# An antibody Fv against the N-terminal domain of RimO

The target is the MTTase N-terminal domain of ribosomal protein uS12 methylthiotransferase RimO from Prochlorococcus marinus.

Target sequence: SKVAFSHVGCEKNLVDTEHMQGLLDKEGYEVDSNINDANVVVVNTCSFIETAREESIRKILEYTNQGKEVIVAGCMAQHFKDELIREIPEIKGLVGTGDYQKIAKVLDRVEQ

Starting design, with VH and VL each numbered sequentially: VH: EVKLHQSGAELVNPGASVKISCKAPGYTFNSPYVEWVKQRPGHGLEWIGEIITVRGKTNYNEKFKDKATFTADTSSNTAYMQLSSLTSDDSAVYYCAKLRTPYWGQGTTVTVSS VL: DIELTQSPSSMYASLGERVTITCKASQDIDYWVNWFQQKPGKSPKTLIYHASLLKDGVPSRFSGSGSGQDYSLIISSLEFEDMGIYYCLQLYSRPNTFGGGTKLELK

All structures and effects on binding described here come from computational prediction rather than measurement.

## CDR-H2

Trial 1. Following I to K at position 52 of VH, the Fv is predicted to bind the target far more weakly. VH I52 rests against target G67, while the lysine variant cannot be placed reliably on the target. Glycine offers little but backbone to lean on, which may suit a compact nonpolar side chain better than a long, charged one.

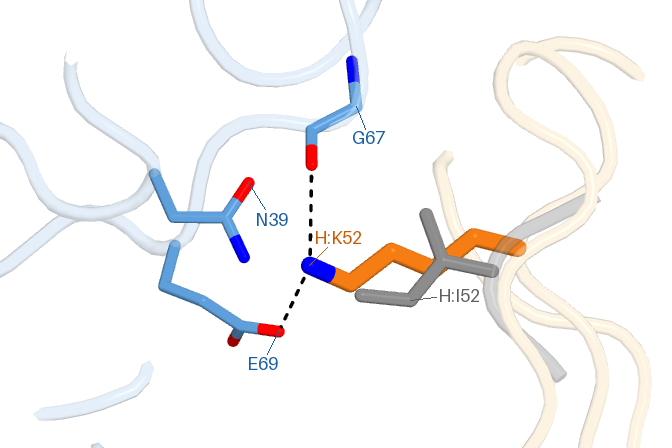
I to K at position 52 of VH, with the old side chain gray, the new one orange, and target N39, G67 and E69 blue. These views use one predicted model apiece and draw its polar contacts as dashes; the text goes by what most predictions agree on, which may be fewer bonds.

Trial 2. Swapping I to L at position 52 of VH is expected to leave the Fv a weaker binder. Leucine still lies against target G67, but VH S31 loses its hydrogen bond to target E90. Nonpolar character alone seems insufficient, and the different branching may shift how the neighbouring loop sits. VH I52 stays.

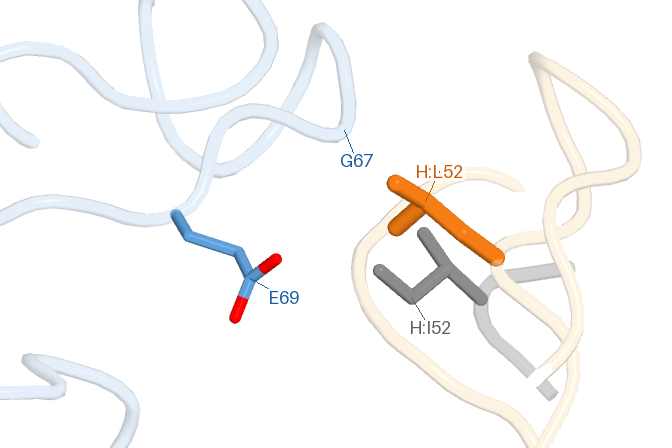
I to L at position 52 of VH, with target G67 and E69.

## CDR-L3, CDR-L2 and the first two VH loops

Trial 3. Y to R at position 92 of VL is likely, relative to the best design so far, to be very detrimental to binding. VL Y92, in CDR-L3, lies against target R109 and hydrogen-bonds to it through its own backbone. No dependable complex emerges with arginine. Repulsion from target R109 and nearby K105 is a plausible cause.

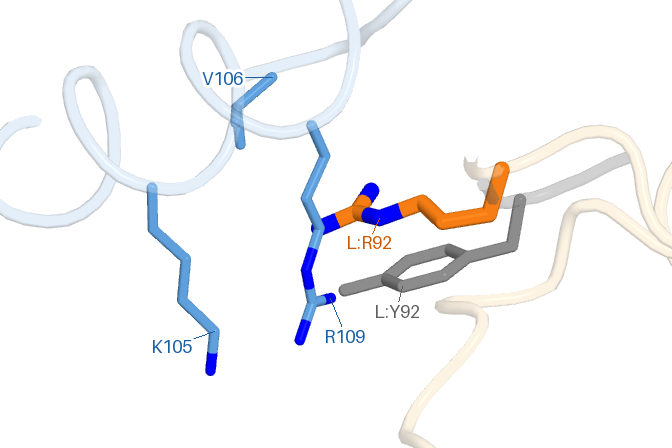
Y to R at position 92 of VL, with target K105, V106 and R109.

Trial 4. Note on S to N at position 31 and I to L at position 52 of VH, with L to F at position 53 of VL: predicted binding goes down sharply. Beforehand, VH S31 hydrogen-bonds to target E90, VH I52 meets target G67, and VL L53 sits against target D82 and I85. The variant's placement is uncertain. The VH leucine is already unfavorable alone, and the effects of the other two edits cannot be separated.

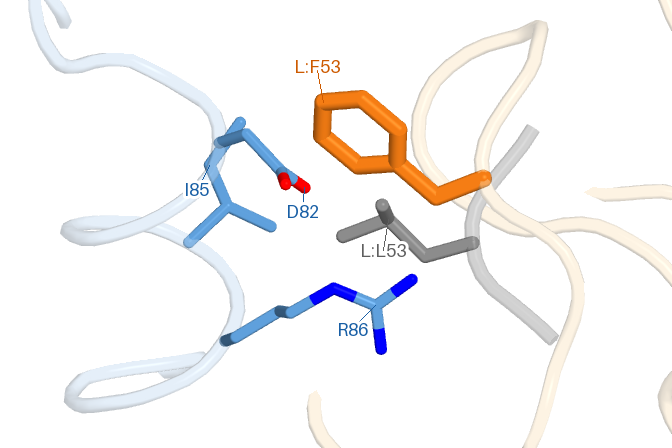
L to F at position 53 of VL, with target D82, I85 and R86.

Trial 5. For the variant with R to Y at position 55 of VH, the computed strength of binding shrinks greatly. VH R55, in CDR-H2, hydrogen-bonds to target N39 and runs alongside target G67. Tyrosine yields no trustworthy bound structure, perhaps because a rigid ring cannot reproduce the reach and flexible hydrogen bonding of arginine.

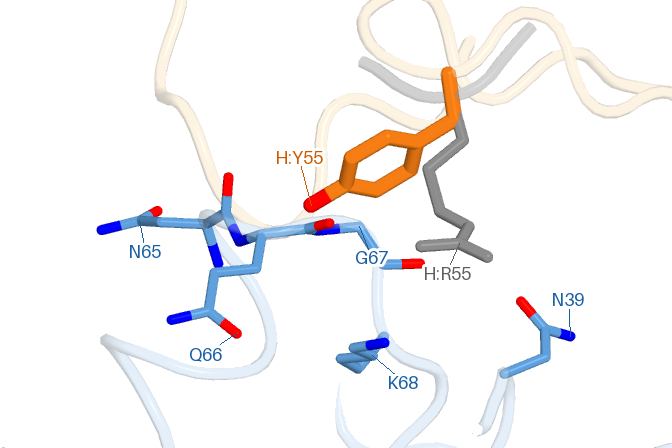
R to Y at position 55 of VH, overlaid on the earlier design's pose, with target N39, Q66, G67 and K68.

Trial 6. The sequence containing L to V at position 54 of VL is predicted to bind with roughly unchanged tightness. This CDR-L2 leucine only grazes target R86, and the shorter valine makes no lasting contact, so there is probably little to lose. The edit is not kept, and the starting sequence remains the best design so far.

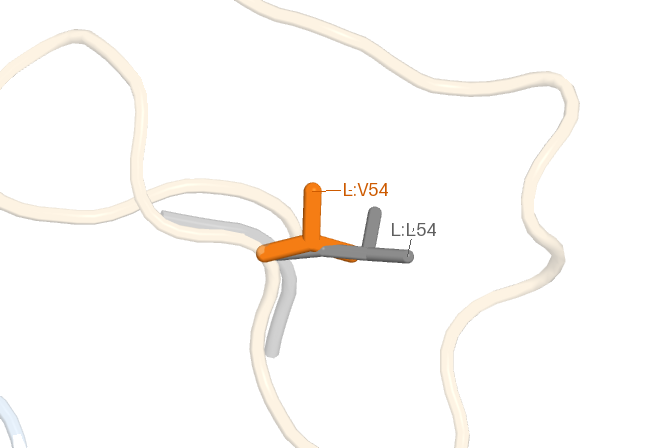
L to V at position 54 of VL, with no target residue near enough to draw.

## CDR-H3 and the surrounding loops

Trial 7. Following R to K at position 100 of VH, with L to N at position 53 and Y to D at position 92 of VL, the Fv is predicted to bind far more weakly. VH R100, in CDR-H3, lies across target E90 and K92, VL L53 covers target D82 and I85, and VL Y92 meets target R109. Aspartate might seem a good partner for that arginine, but the combination has no well-defined binding position, and no single edit can be blamed.

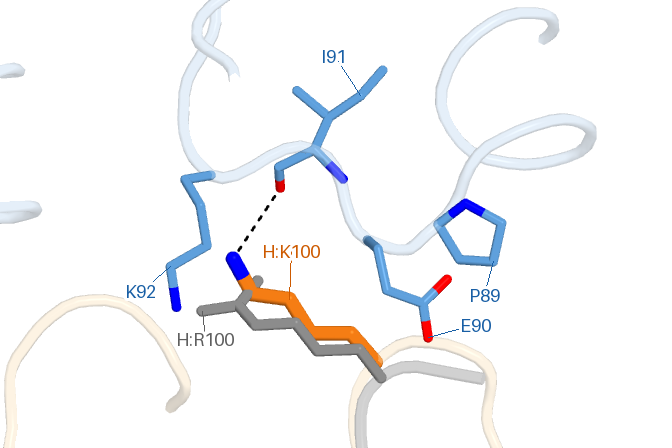
R to K at position 100 of VH, with target P89, E90, I91 and K92.

Trial 8. Swapping R to K at position 100 of VH alone is expected to leave the Fv a much weaker binder. Lysine keeps the contact with target E90 and hydrogen-bonds to the backbone of target I91, but no longer lies against the like-charged target K92. Elsewhere, VH K57 gains a salt bridge with target E69. These mostly attractive changes do not explain the drop, though arginine's broad, flat end may supply packing that lysine cannot.

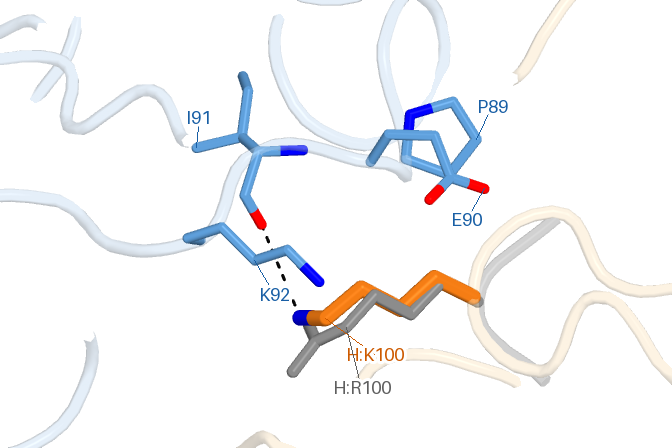
R to K at position 100 of VH, beside target P89 through K92.

Trial 9. F to L at position 29, Y to F at position 33 and R to V at position 100, all in VH, are together likely to be very detrimental to binding relative to the best design so far. VH F29 has no stable contact with the target, whereas VH Y33 and R100 both press against target E90 and K92. The new contacts cannot be read reliably. Removing a hydroxyl and a long charged side chain may leave this polar patch poorly matched.

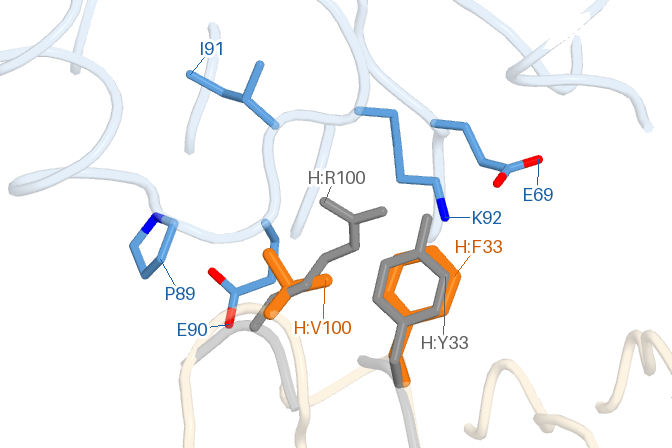
Y to F at position 33 and R to V at position 100 of VH, overlaid on the earlier design's pose, with target E69 and P89 through K92.

## The VL loops and CDR-H1

Trial 10. Note on F to D at position 29 and N to S at position 30 of VH, with R to D at position 94 of VL: modelled binding falls steeply. VH N30 touches target N65, and VH F29 has no regular partner on the target. VL R94 forms a salt bridge with target E69 and hydrogen-bonds to the backbone of target V110 and Q112. The variant finds no convincing fit. Charge reversal near target E69 could be responsible, as could a CDR-H1 loop unsettled by losing its phenylalanine.

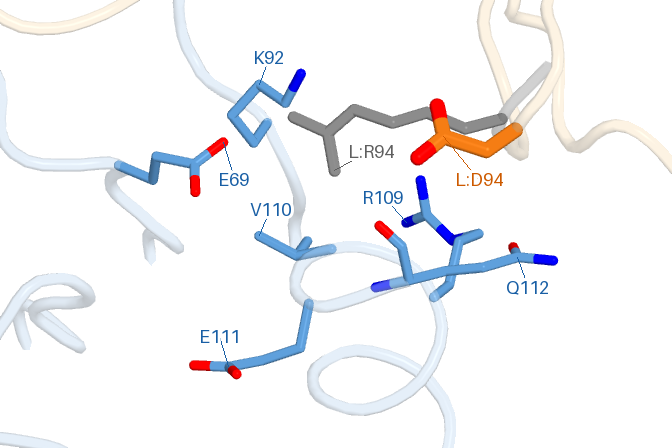
R to D at position 94 of VL, overlaid on the earlier design's pose, with target E69, K92, V110 and Q112.

Trial 11. For the variant with L to Y at position 53 of VL, the predicted strength of binding shrinks greatly. Leucine fits against target D82 and I85 on a helix, while tyrosine leaves the arrangement of the complex in doubt. The ring may be too bulky. Phenylalanine and asparagine here also belong to poor variants, consistent with a need for a medium-sized nonpolar residue, although neither is tested alone.

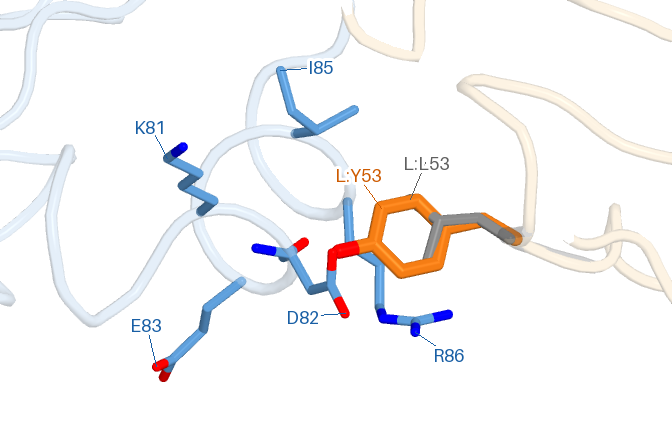
L to Y at position 53 of VL, overlaid on the earlier design's pose, with target D82, I85 and R86.

Trial 12. The sequence containing Y to G at position 92 of VL is predicted to bind the target more tightly. The packing and backbone hydrogen bond with target R109 give way to a faint touch, while VL D28 gains a salt bridge with target K105. Glycine may let the loops settle so that this pair can form, without adding the positive charge that arginine brings. The edit is carried forward in the new best design so far.

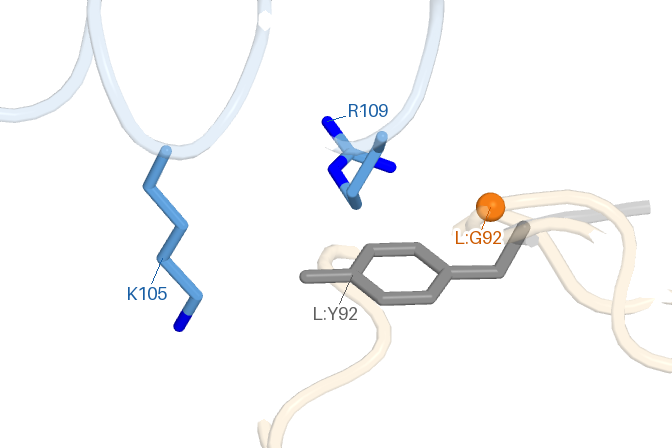
Y to G at position 92 of VL, with target K105 and R109.

## Loops across VH and VL

Trial 13. Following I to T at position 52 and L to G at position 99 of VH, with S to T at position 93 of VL, the Fv is predicted to bind far more weakly. In the best design so far, VH I52 contacts target G67 and E69, VH L99 has no persistent target contact, and VL S93 touches target R109 and hydrogen-bonds to target Q112. The variant has no clear docking position. The sensitivity of VH position 52 makes it a suspect, but its effect is not isolated.

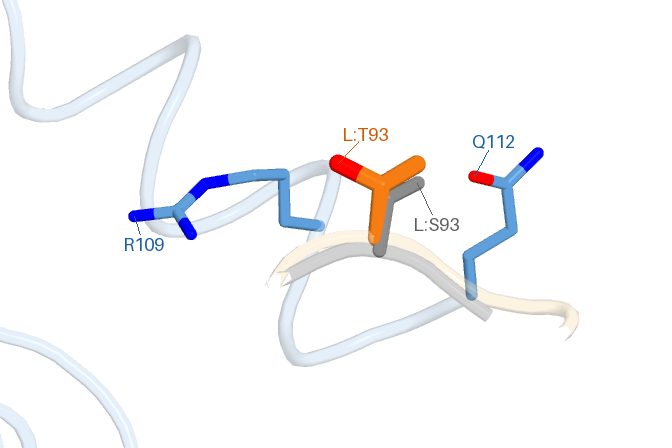
S to T at position 93 of VL, overlaid on the earlier design's pose, with target R109 and Q112.

Trial 14. Swapping S to A at position 31, Y to N at position 33 and R to Y at position 55, all in VH, is expected to leave the Fv a much weaker binder. Beforehand, VH S31 hydrogen-bonds to target E90, VH Y33 leans on target K92, and VH R55 hydrogen-bonds to target N39 and the backbone of target G67. No reliable complex results. Alanine lacks serine's hydroxyl, and the tyrosine edit is very unfavorable alone in trial 5, so several losses may combine.

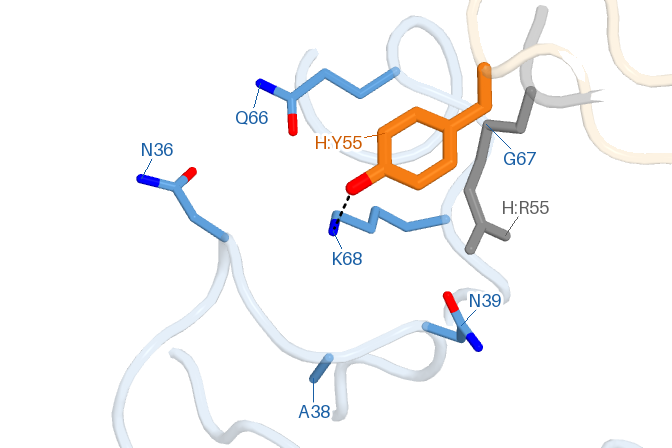
R to Y at position 55 of VH, with target N39, Q66, G67 and K68.

Trial 15. L to G at position 99 of VH, with S to H at position 52 and G to Y at position 92 of VL, is likely, relative to the best design so far, to be beneficial for binding. Where VL S52 makes no lasting contact, histidine reaches target D82, resting against it and forming a hydrogen bond. VH G99 brushes target E90, which the leucine does not steadily reach. The restored VL Y92 regains its packing and backbone hydrogen bond with target R109.

Elsewhere, VH R100 gains packing against target E90, VH T101 against target P89, and VL Y49 against target R86. The salt bridge from VL D28 to target K105 goes, as do the hydrogen bonds from VH R100 to the target I91 backbone and from VL S93 to target Q112. Histidine's reach and a more pliable CDR-H3 may both help, but neither is isolated. All three edits are kept.

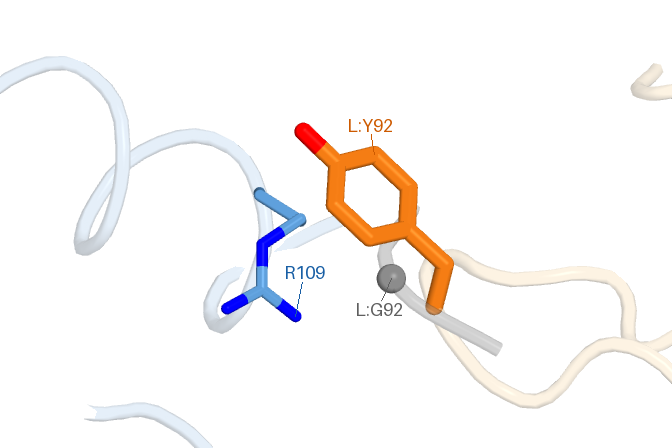
G to Y at position 92 of VL, with target R109.

## The whole interface

The best design overall comes from trial 15: VH: EVKLHQSGAELVNPGASVKISCKAPGYTFNSPYVEWVKQRPGHGLEWIGEIITVRGKTNYNEKFKDKATFTADTSSNTAYMQLSSLTSDDSAVYYCAKGRTPYWGQGTTVTVSS VL: DIELTQSPSSMYASLGERVTITCKASQDIDYWVNWFQQKPGKSPKTLIYHAHLLKDGVPSRFSGSGSGQDYSLIISSLEFEDMGIYYCLQLYSRPNTFGGGTKLELK

Its complex is modelled with confidence, and it is predicted to bind far better than the start. With VL position 92 back to tyrosine, that gain belongs jointly to L to G at position 99 of VH and S to H at position 52 of VL.

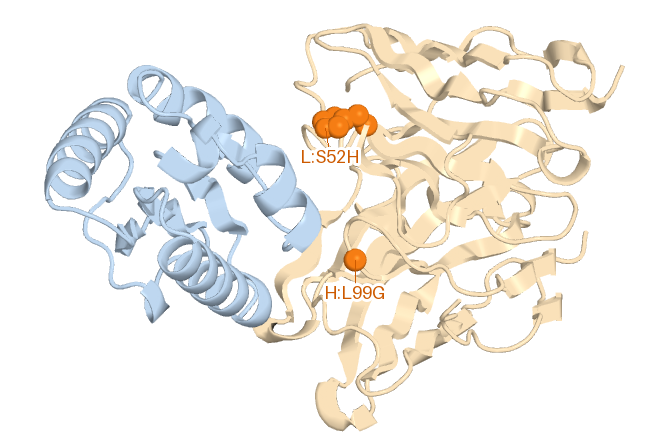
The whole final complex, with the target pale blue, the Fv pale orange, and side chains that differ from the start as orange spheres.

In VH, the predictions favor keeping the residues that face the target's loops. These are isoleucine at position 52 against target G67 and E69, arginine at 55 to reach target N39, and arginine at 100 across target P89, E90 and K92. Serine at 31 and tyrosine at 33 meet target E90, though they are only changed alongside other edits.

In VL, the predictions favor leucine at position 53 against target D82 and I85, with the untested VL W32, Y49 and H50 also gathered around that isoleucine. Histidine at VL position 52, bonded to target D82, is favored in company with glycine at VH position 99. VL R94 appears worth keeping for its salt bridge to target E69. VL position 92 accepts tyrosine or glycine, with glycine ahead in the only direct comparison and untested alongside the final pair of edits.

The predictions disfavor positive charge at VH position 52 or VL position 92, and tyrosine at VH position 55 or VL position 53. They also go against the seemingly mild I to L at position 52 and R to K at position 100 of VH, which suggests that this target needs a match in side-chain shape as well as in charge and polarity.